The target is the NGG1p interacting factor NIF3 from Auritidibacter.

Target sequence: MSYAVIVIYVPTENAEAVRDALAEAVGPIGEYYGASFTSQGTGRFTPLPGAAPAIGEVARAEEVAEDRIEMMAPIDKARAAVQAALAVHPYEQPAYHIIPVSTLEDFRE

Starting minibinder sequence: NEEDAGLPEEEQLRRINMRIVAKATPYIAKTAKSEEQAERLVRRMVRIMDLPELLPMSLEEAEEYFAENQ

Folding the sequences together gives this model.
């Protein structure tokens, strides 16, 4: 089974909704449901003309308290999981990554 | 979901997506800066999740629908 780590950046007040959407789309893995890690930090961006910003003003640099959510998923579920996260996300173009990873099974003795 | 396991894969995904939308709608209603923004976010979510039967509903109608169909 191949895995990826899904990474989503989201304002802290919206992070629980994103975690829940990811968990629903990924489903249980072994004996656990919704296993993830979240770190907190500051997101920084400048909306350009033509943006419809959820936060801030066009052409003004913004700093927002954000959560960086990491959730591991089977590769074949990664697309649907990211799609679910984007669907509930307050930003039209949120920052995210899908990072393929190795596990111990990929390193045979 | 155990009730979903006998369904076609497309219907299983649709039911997952409906649960996501149902759970996310109150968060959007609570955190949006205005009712207009909340309506726009919910419609965006419904389109992404491919649930067109929800598109005619207002936010209040959607919240009532999810409360009645838990």
């Amino acid at each position: 089974m191949s895995y990826a780590v899904i990474v989503i950046y989201v304002p802290t007040e919206n992070a629980e909704a994103v975690r829940d959407a990811l968990a629903e789309a990924v489903g249980p893995i072994g004996e656990y449901y919704g296993a993830s890690f979240t770190s907190q930090g500051t997101g920084r961006f400048t909306p350009l003309p033509g943006a419809a910003p959820a936060i801030g003003e066009v052409a003004r640099a913004e700093e927002v308290a954000e959560d960086r959510i990491e959730m591991m998923a089977p590769i074949d579920k990664a697309r649907a999981a990211v799609q679910a996260a984007l669907a509930v996300h307050p930003y039209e173009q949120p920052a995210y990554h899908i990072i393929p990873v190795s596990t111990l099974e990929d390193f045979r003795e | 979901n155990e009730e979903d396991a006998g369904l076609p894969e497309e219907e299983q995904l649709r039911r997952i997506n409906m649960r996501i939308v149902a759970k996310a709608t109150p968060y959007i209603a609570k955190t949006a800066k205005s009712e207009e923004q909340a309506e726009r976010l919910v419609r965006r979510m419904v389109r992404i999740m491919d649930l067109p039967e929800l598109l005619p509903m207002s936010l209040e109608e959607a919240e009532e629908y999810f409360a009645e169909n838990q």

All structures here, and all effects of substitutions on binding, are computed rather than measured.

## Trial 1: K33D, R44K, M49R

Together, the binder substitutions K33D, R44K and M49R are predicted to weaken binding greatly relative to the starting design, which remains the baseline. Originally, loop residue K33 grazes target A54 and I55. On helix 2, R44 hydrogen-bonds to the backbone of target L86, H89 and Y91, and M49 rests against target A84 and A87. The variant cannot be placed reliably. A charge beside those alanines may be costly, but the three effects are not separated.

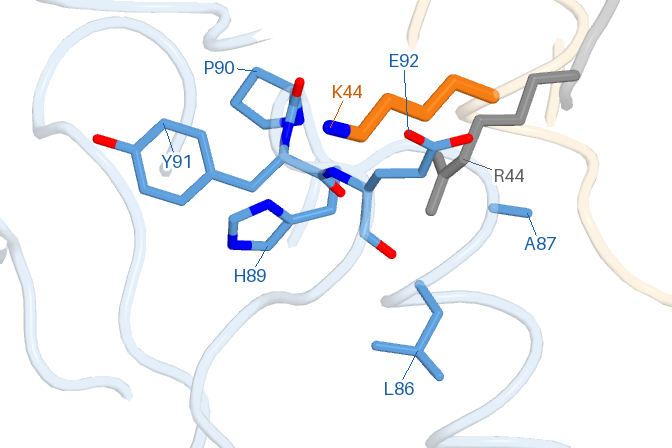
R44K overlaid on the baseline pose, with the old side chain gray, the new one orange, and target L86, A87, H89, P90, Y91 and E92 blue. In every panel, a dashed line is a polar contact in that particular model; the text follows the consensus of the predictions, so the two can differ.

## Trial 2: K33G, I48A

Pairing K33G with I48A ranks far worse, and no dependable complex emerges. In the baseline, I48 on helix 2 lies against target Q83 and A87. Alanine would cover less of that surface and glycine may loosen the loop, so either could contribute.

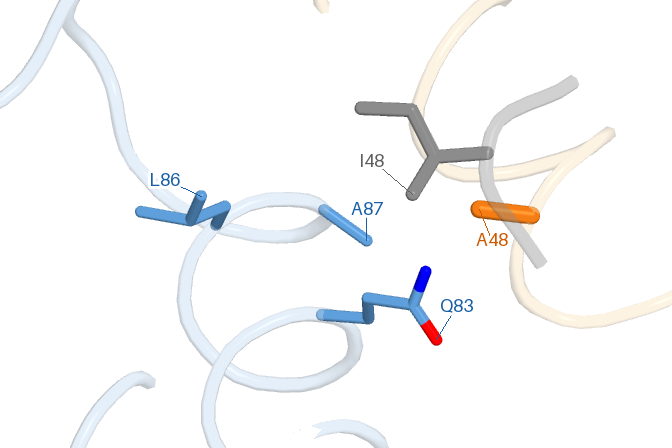
I48A beside target Q83, L86 and A87.

## Trial 3: R44K

Alone, R44K leaves predicted binding about the same and is not kept. Lysine, also a positively charged donor, preserves the hydrogen bonds to the backbone of target L86, H89 and Y91. The loss in trial 1 therefore probably involves K33D or M49R.

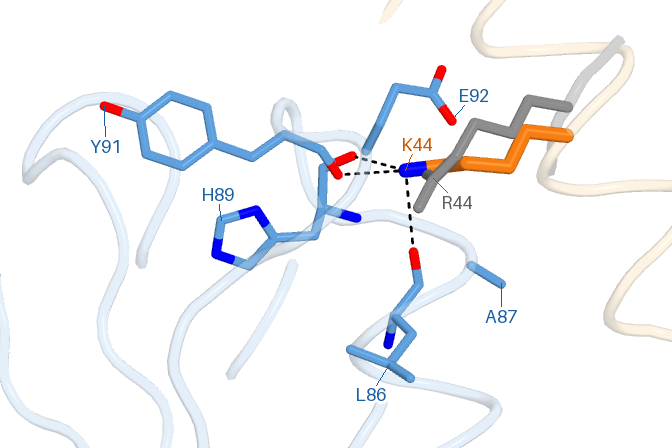
R44K near target L86, A87, H89, Y91 and E92.

## Trial 4: A24T

A24T is predicted to weaken binding sharply. Binder A24, on helix 1, sits against target V88, whereas the threonine variant has no reliable placement. Threonine branches right next to the backbone, which may crowd this contact or strain the helix.

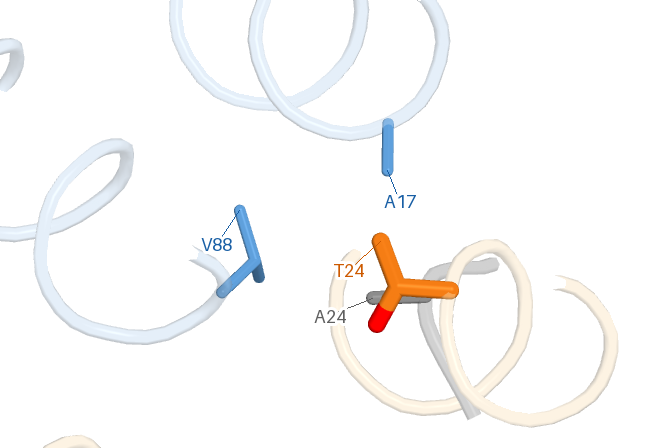
A24T with target A17 and V88.

## Trial 5: Q37R

With Q37R, the ranking hardly moves and the baseline stands. Q37 on helix 2 has no lasting partner, while arginine touches target A54 and hydrogen-bonds to the backbone of target P90. Binder R19 also gains packing against target E24. Extra contacts evidently need not improve a design.

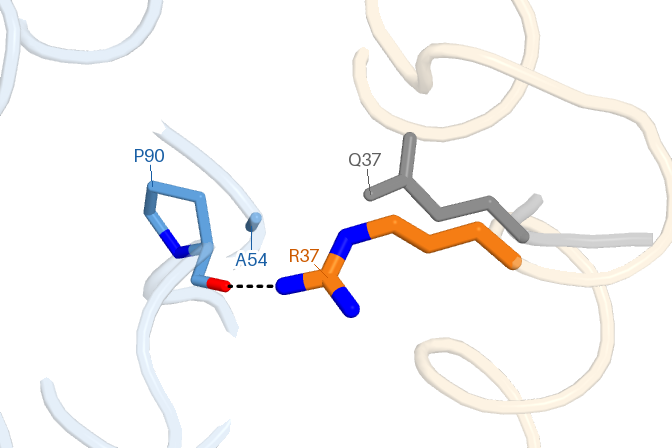
Q37R beside target A54 and P90.

## Trial 6: A24N, R44K

The combination of A24N and R44K ranks better and becomes the baseline. N24 still meets target V88, and K44 keeps the backbone hydrogen bonds. Elsewhere, binder I48 gains contact with target L86 and M49 with target Q83, while I20 leaves target A21 and K23 loses its salt bridge to target E24.

Since R44K alone is neutral, A24N is the likely source of the gain, possibly in concert with lysine. Asparagine branches farther from the backbone than threonine, suggesting that shape matters more than size here.

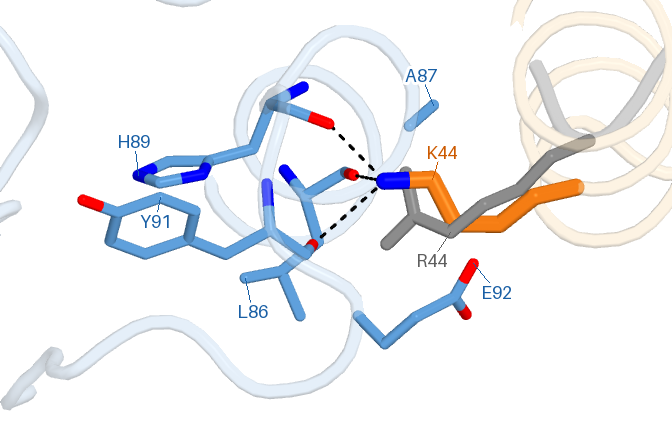
R44K among target L86, A87, H89, Y91 and E92.

## Trial 7: A62V

A62V is predicted to strengthen binding and is carried forward. Neither residue at this helix 3 position makes sustained contact with the target, so the interface offers no explanation.

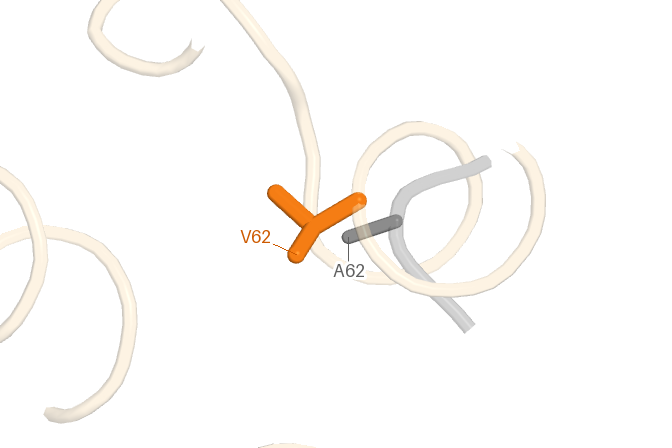
A62V, with no target residue near enough to draw.

## Trial 8: I16Y, L41V, K44N

A variant carrying I16Y, L41V and K44N ranks far worse and yields no trustworthy complex. In the baseline, I16 on helix 1 leans on target E24, L41 on helix 2 covers target P90, and K44 bonds to the neighbouring target backbone. Valine and asparagine may be too short, or tyrosine too bulky, but the trial cannot distinguish these possibilities.

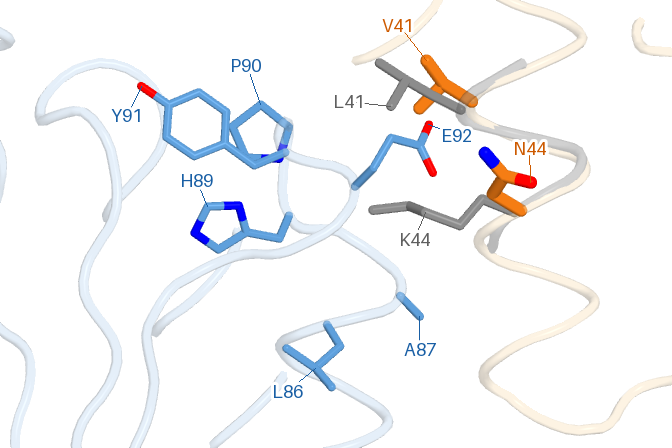
K44N and L41V overlaid on the baseline pose, with target L86, A87, H89, P90, Y91 and E92.

## Trial 9: I16V, I20K, I48Y

Predicted binding weakens greatly with I16V, I20K and I48Y. Binder I16 and I20 previously touch target E24, and I48 fits against target Q83, L86 and A87. An aromatic ring might overfill the latter site, though with three changes and no credible bound structure, that is conjecture.

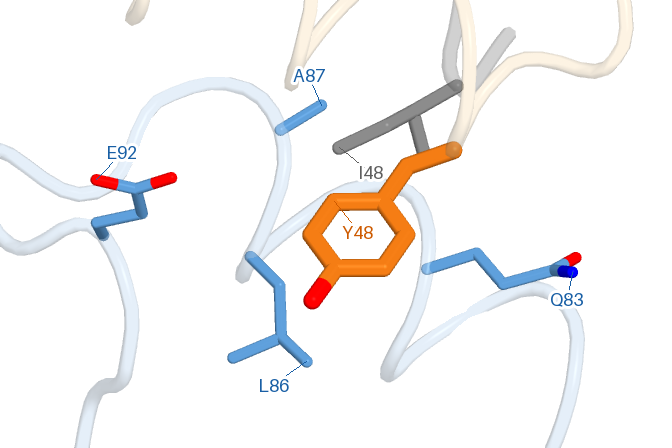
I48Y near target Q83, L86, A87 and E92.

## Trial 10: I16K

By itself, I16K ranks far worse. Lysine might seem a natural partner for target E24, yet the variant finds no convincing position on the target. Isoleucine probably packs against the nonpolar stem of the glutamate, a role that a flexible, charged side chain may fill poorly.

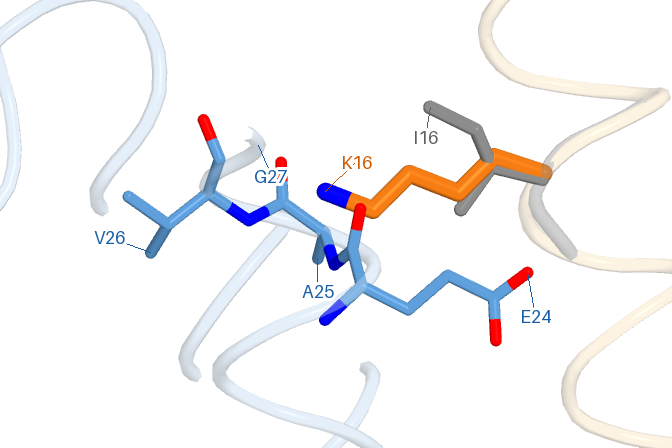
I16K overlaid on the baseline pose, beside target E24, A25, V26 and G27.

## Trial 11: I16S, K23R, Y27H

The helix 1 substitutions I16S, K23R and Y27H are predicted to weaken binding. Serine only brushes target E24 and A25, and R23 forms a salt bridge with target E24 where K23 pairs with target D20. Histidine loses the tyrosine's packing against target A17 and its hydrogen bonds to target N14 and the E13 backbone. Binder L13 also leaves target A80. Thinner contact along the helix plausibly explains the decline.

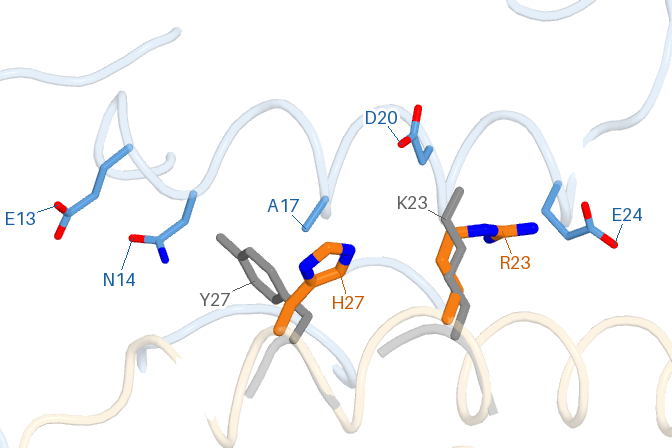
K23R and Y27H with target E13, N14, A17, D20 and E24.

## Trial 12: Y27R, M49L, M57E

Introducing Y27R, M49L and M57E gives a design that ranks better, and all three enter the baseline. R27 stays against target A17 and trades the tyrosine's hydrogen bonds for a salt bridge to target D20. L49 retains target A87 but gives up Q83 and A84, while binder position 57, on helix 3, has no regular partner before or after. The new charge pair is a plausible contributor, though it is not tested alone.

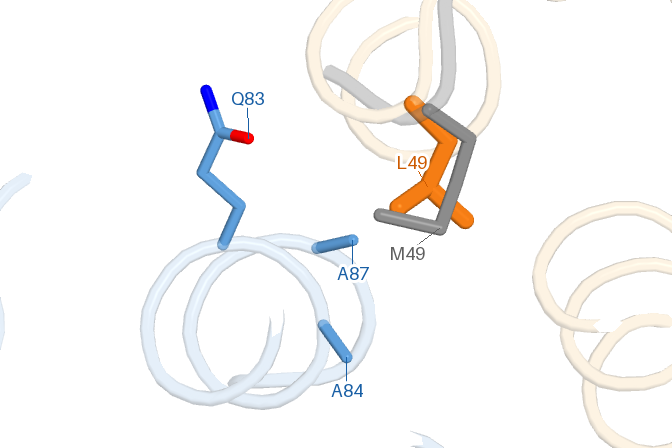
M49L beside target Q83, A84 and A87.

## Trial 13: I48E

I48E is expected to weaken binding. Glutamate keeps contact with target A87, loses Q83 and L86, and brings a negative charge close to target E92. Binder R40 loses its salt bridge to that residue, and K44 shifts a backbone hydrogen bond from target Y91 to A87. Repulsion and lost packing probably outweigh the contacts gained elsewhere.

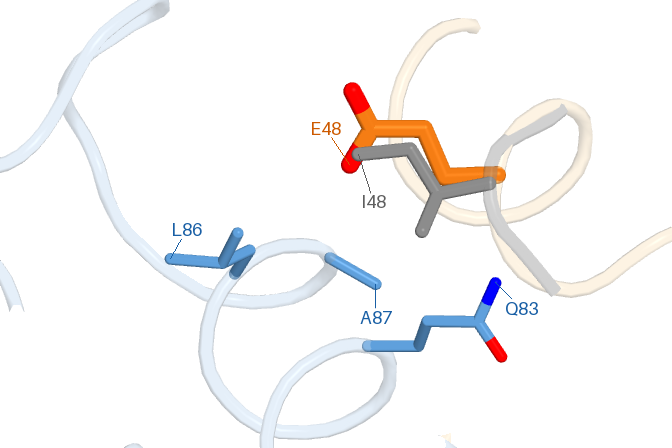
I48E with target Q83, L86 and A87.

## Trial 14: L13V, I16H, Q37F

Combined, L13V, I16H and Q37F rank far worse. On helix 1, the shorter V13 no longer reaches target A80, although H16 still meets target E24. F37 settles against target A54, which glutamine only skims. The salt bridges from binder R19 to target E24 and from R40 to target E92 disappear, while binder R47 gains one to E92. These losses may drive the result, but no single substitution can be blamed.

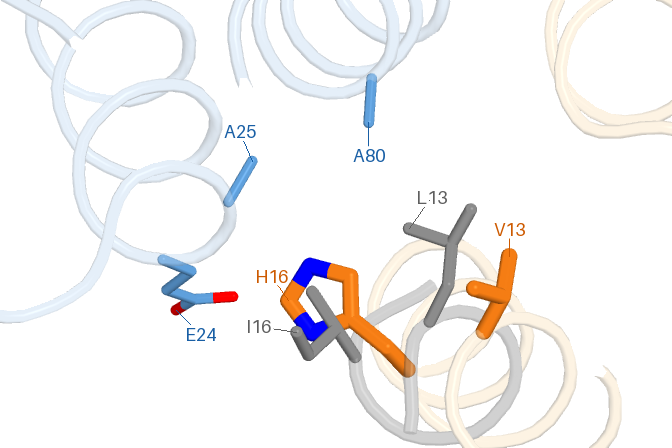
I16H and L13V near target E24, A25 and A80.

## Trial 15: I16A, K30A, E57L

The design ranks worse with I16A, K30A and E57L. A16 still touches target E24, and binder positions 30 and 57 have no persistent target contact in either form. Alanine's smaller packing surface could be responsible, as could the removal of two charges elsewhere.

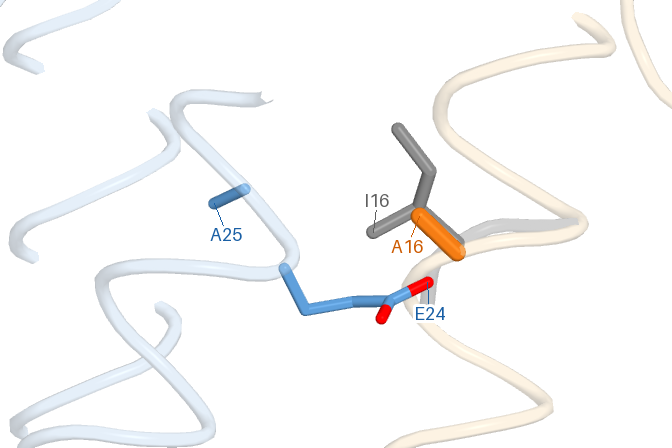
I16A beside target E24 and A25.

## Trial 16: Q37M

Q37M is predicted to leave binding essentially unchanged and is not adopted. The glancing contact with target A54 goes, as does the salt bridge from binder R40 to target E92, suggesting that neither is essential.

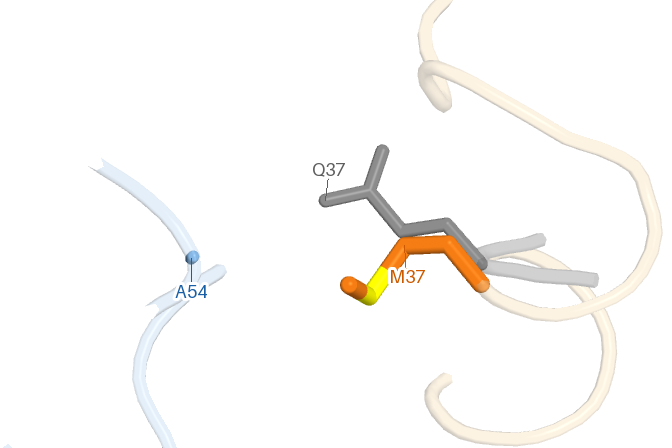
Q37M with target A54.

## The final design and what the target favors

The best design is the baseline set in trial 12. It carries A24N, Y27R, R44K, M49L, M57E and A62V, and ranks far better than the start.

Final sequence: NEEDAGLPEEEQLRRINMRIVAKNTPRIAKTAKSEEQAERLVRKMVRILDLPELLPESLEEVEEYFAENQ

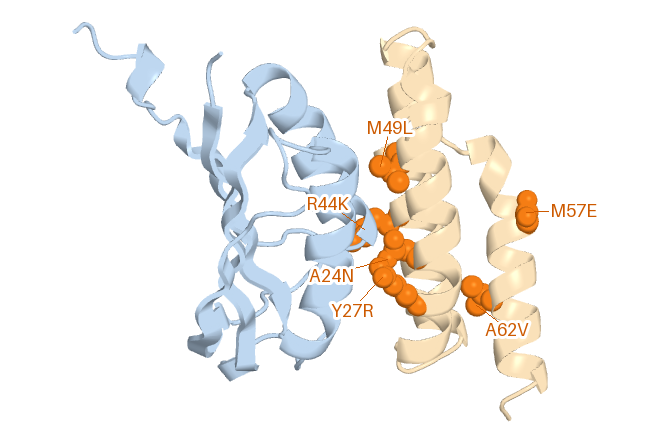
The final complex, with the target pale blue, the binder pale orange, and side chains that differ from the start as orange spheres.

The predictions favor a nonpolar binder face bordered by positive charges. On helix 1, they favor L13 against target A80, the aliphatic I16 against target E24, and asparagine at position 24 against target V88, where alanine also serves. Binder R19 and R27 complement target E24 and D20, respectively.

On helix 2, the favored design places L41 over target P90 and gathers the hydrophobic M45, I48 and L49 around target A87, with I48 also reaching target Q83 and L86. Position 44 suits a long, positive hydrogen-bond donor, either lysine or arginine, for the backbone of target L86, H89 and Y91. Position 37 accepts glutamine, arginine or methionine with little difference.

The predictions argue most directly against lysine at binder position 16, threonine at 24 and glutamate at 48. Other replacements of I16 or I48, shorter side chains at 13, 41 or 44, and positive charges at 20 or 49 also warrant caution, although they appear only in combination with other substitutions.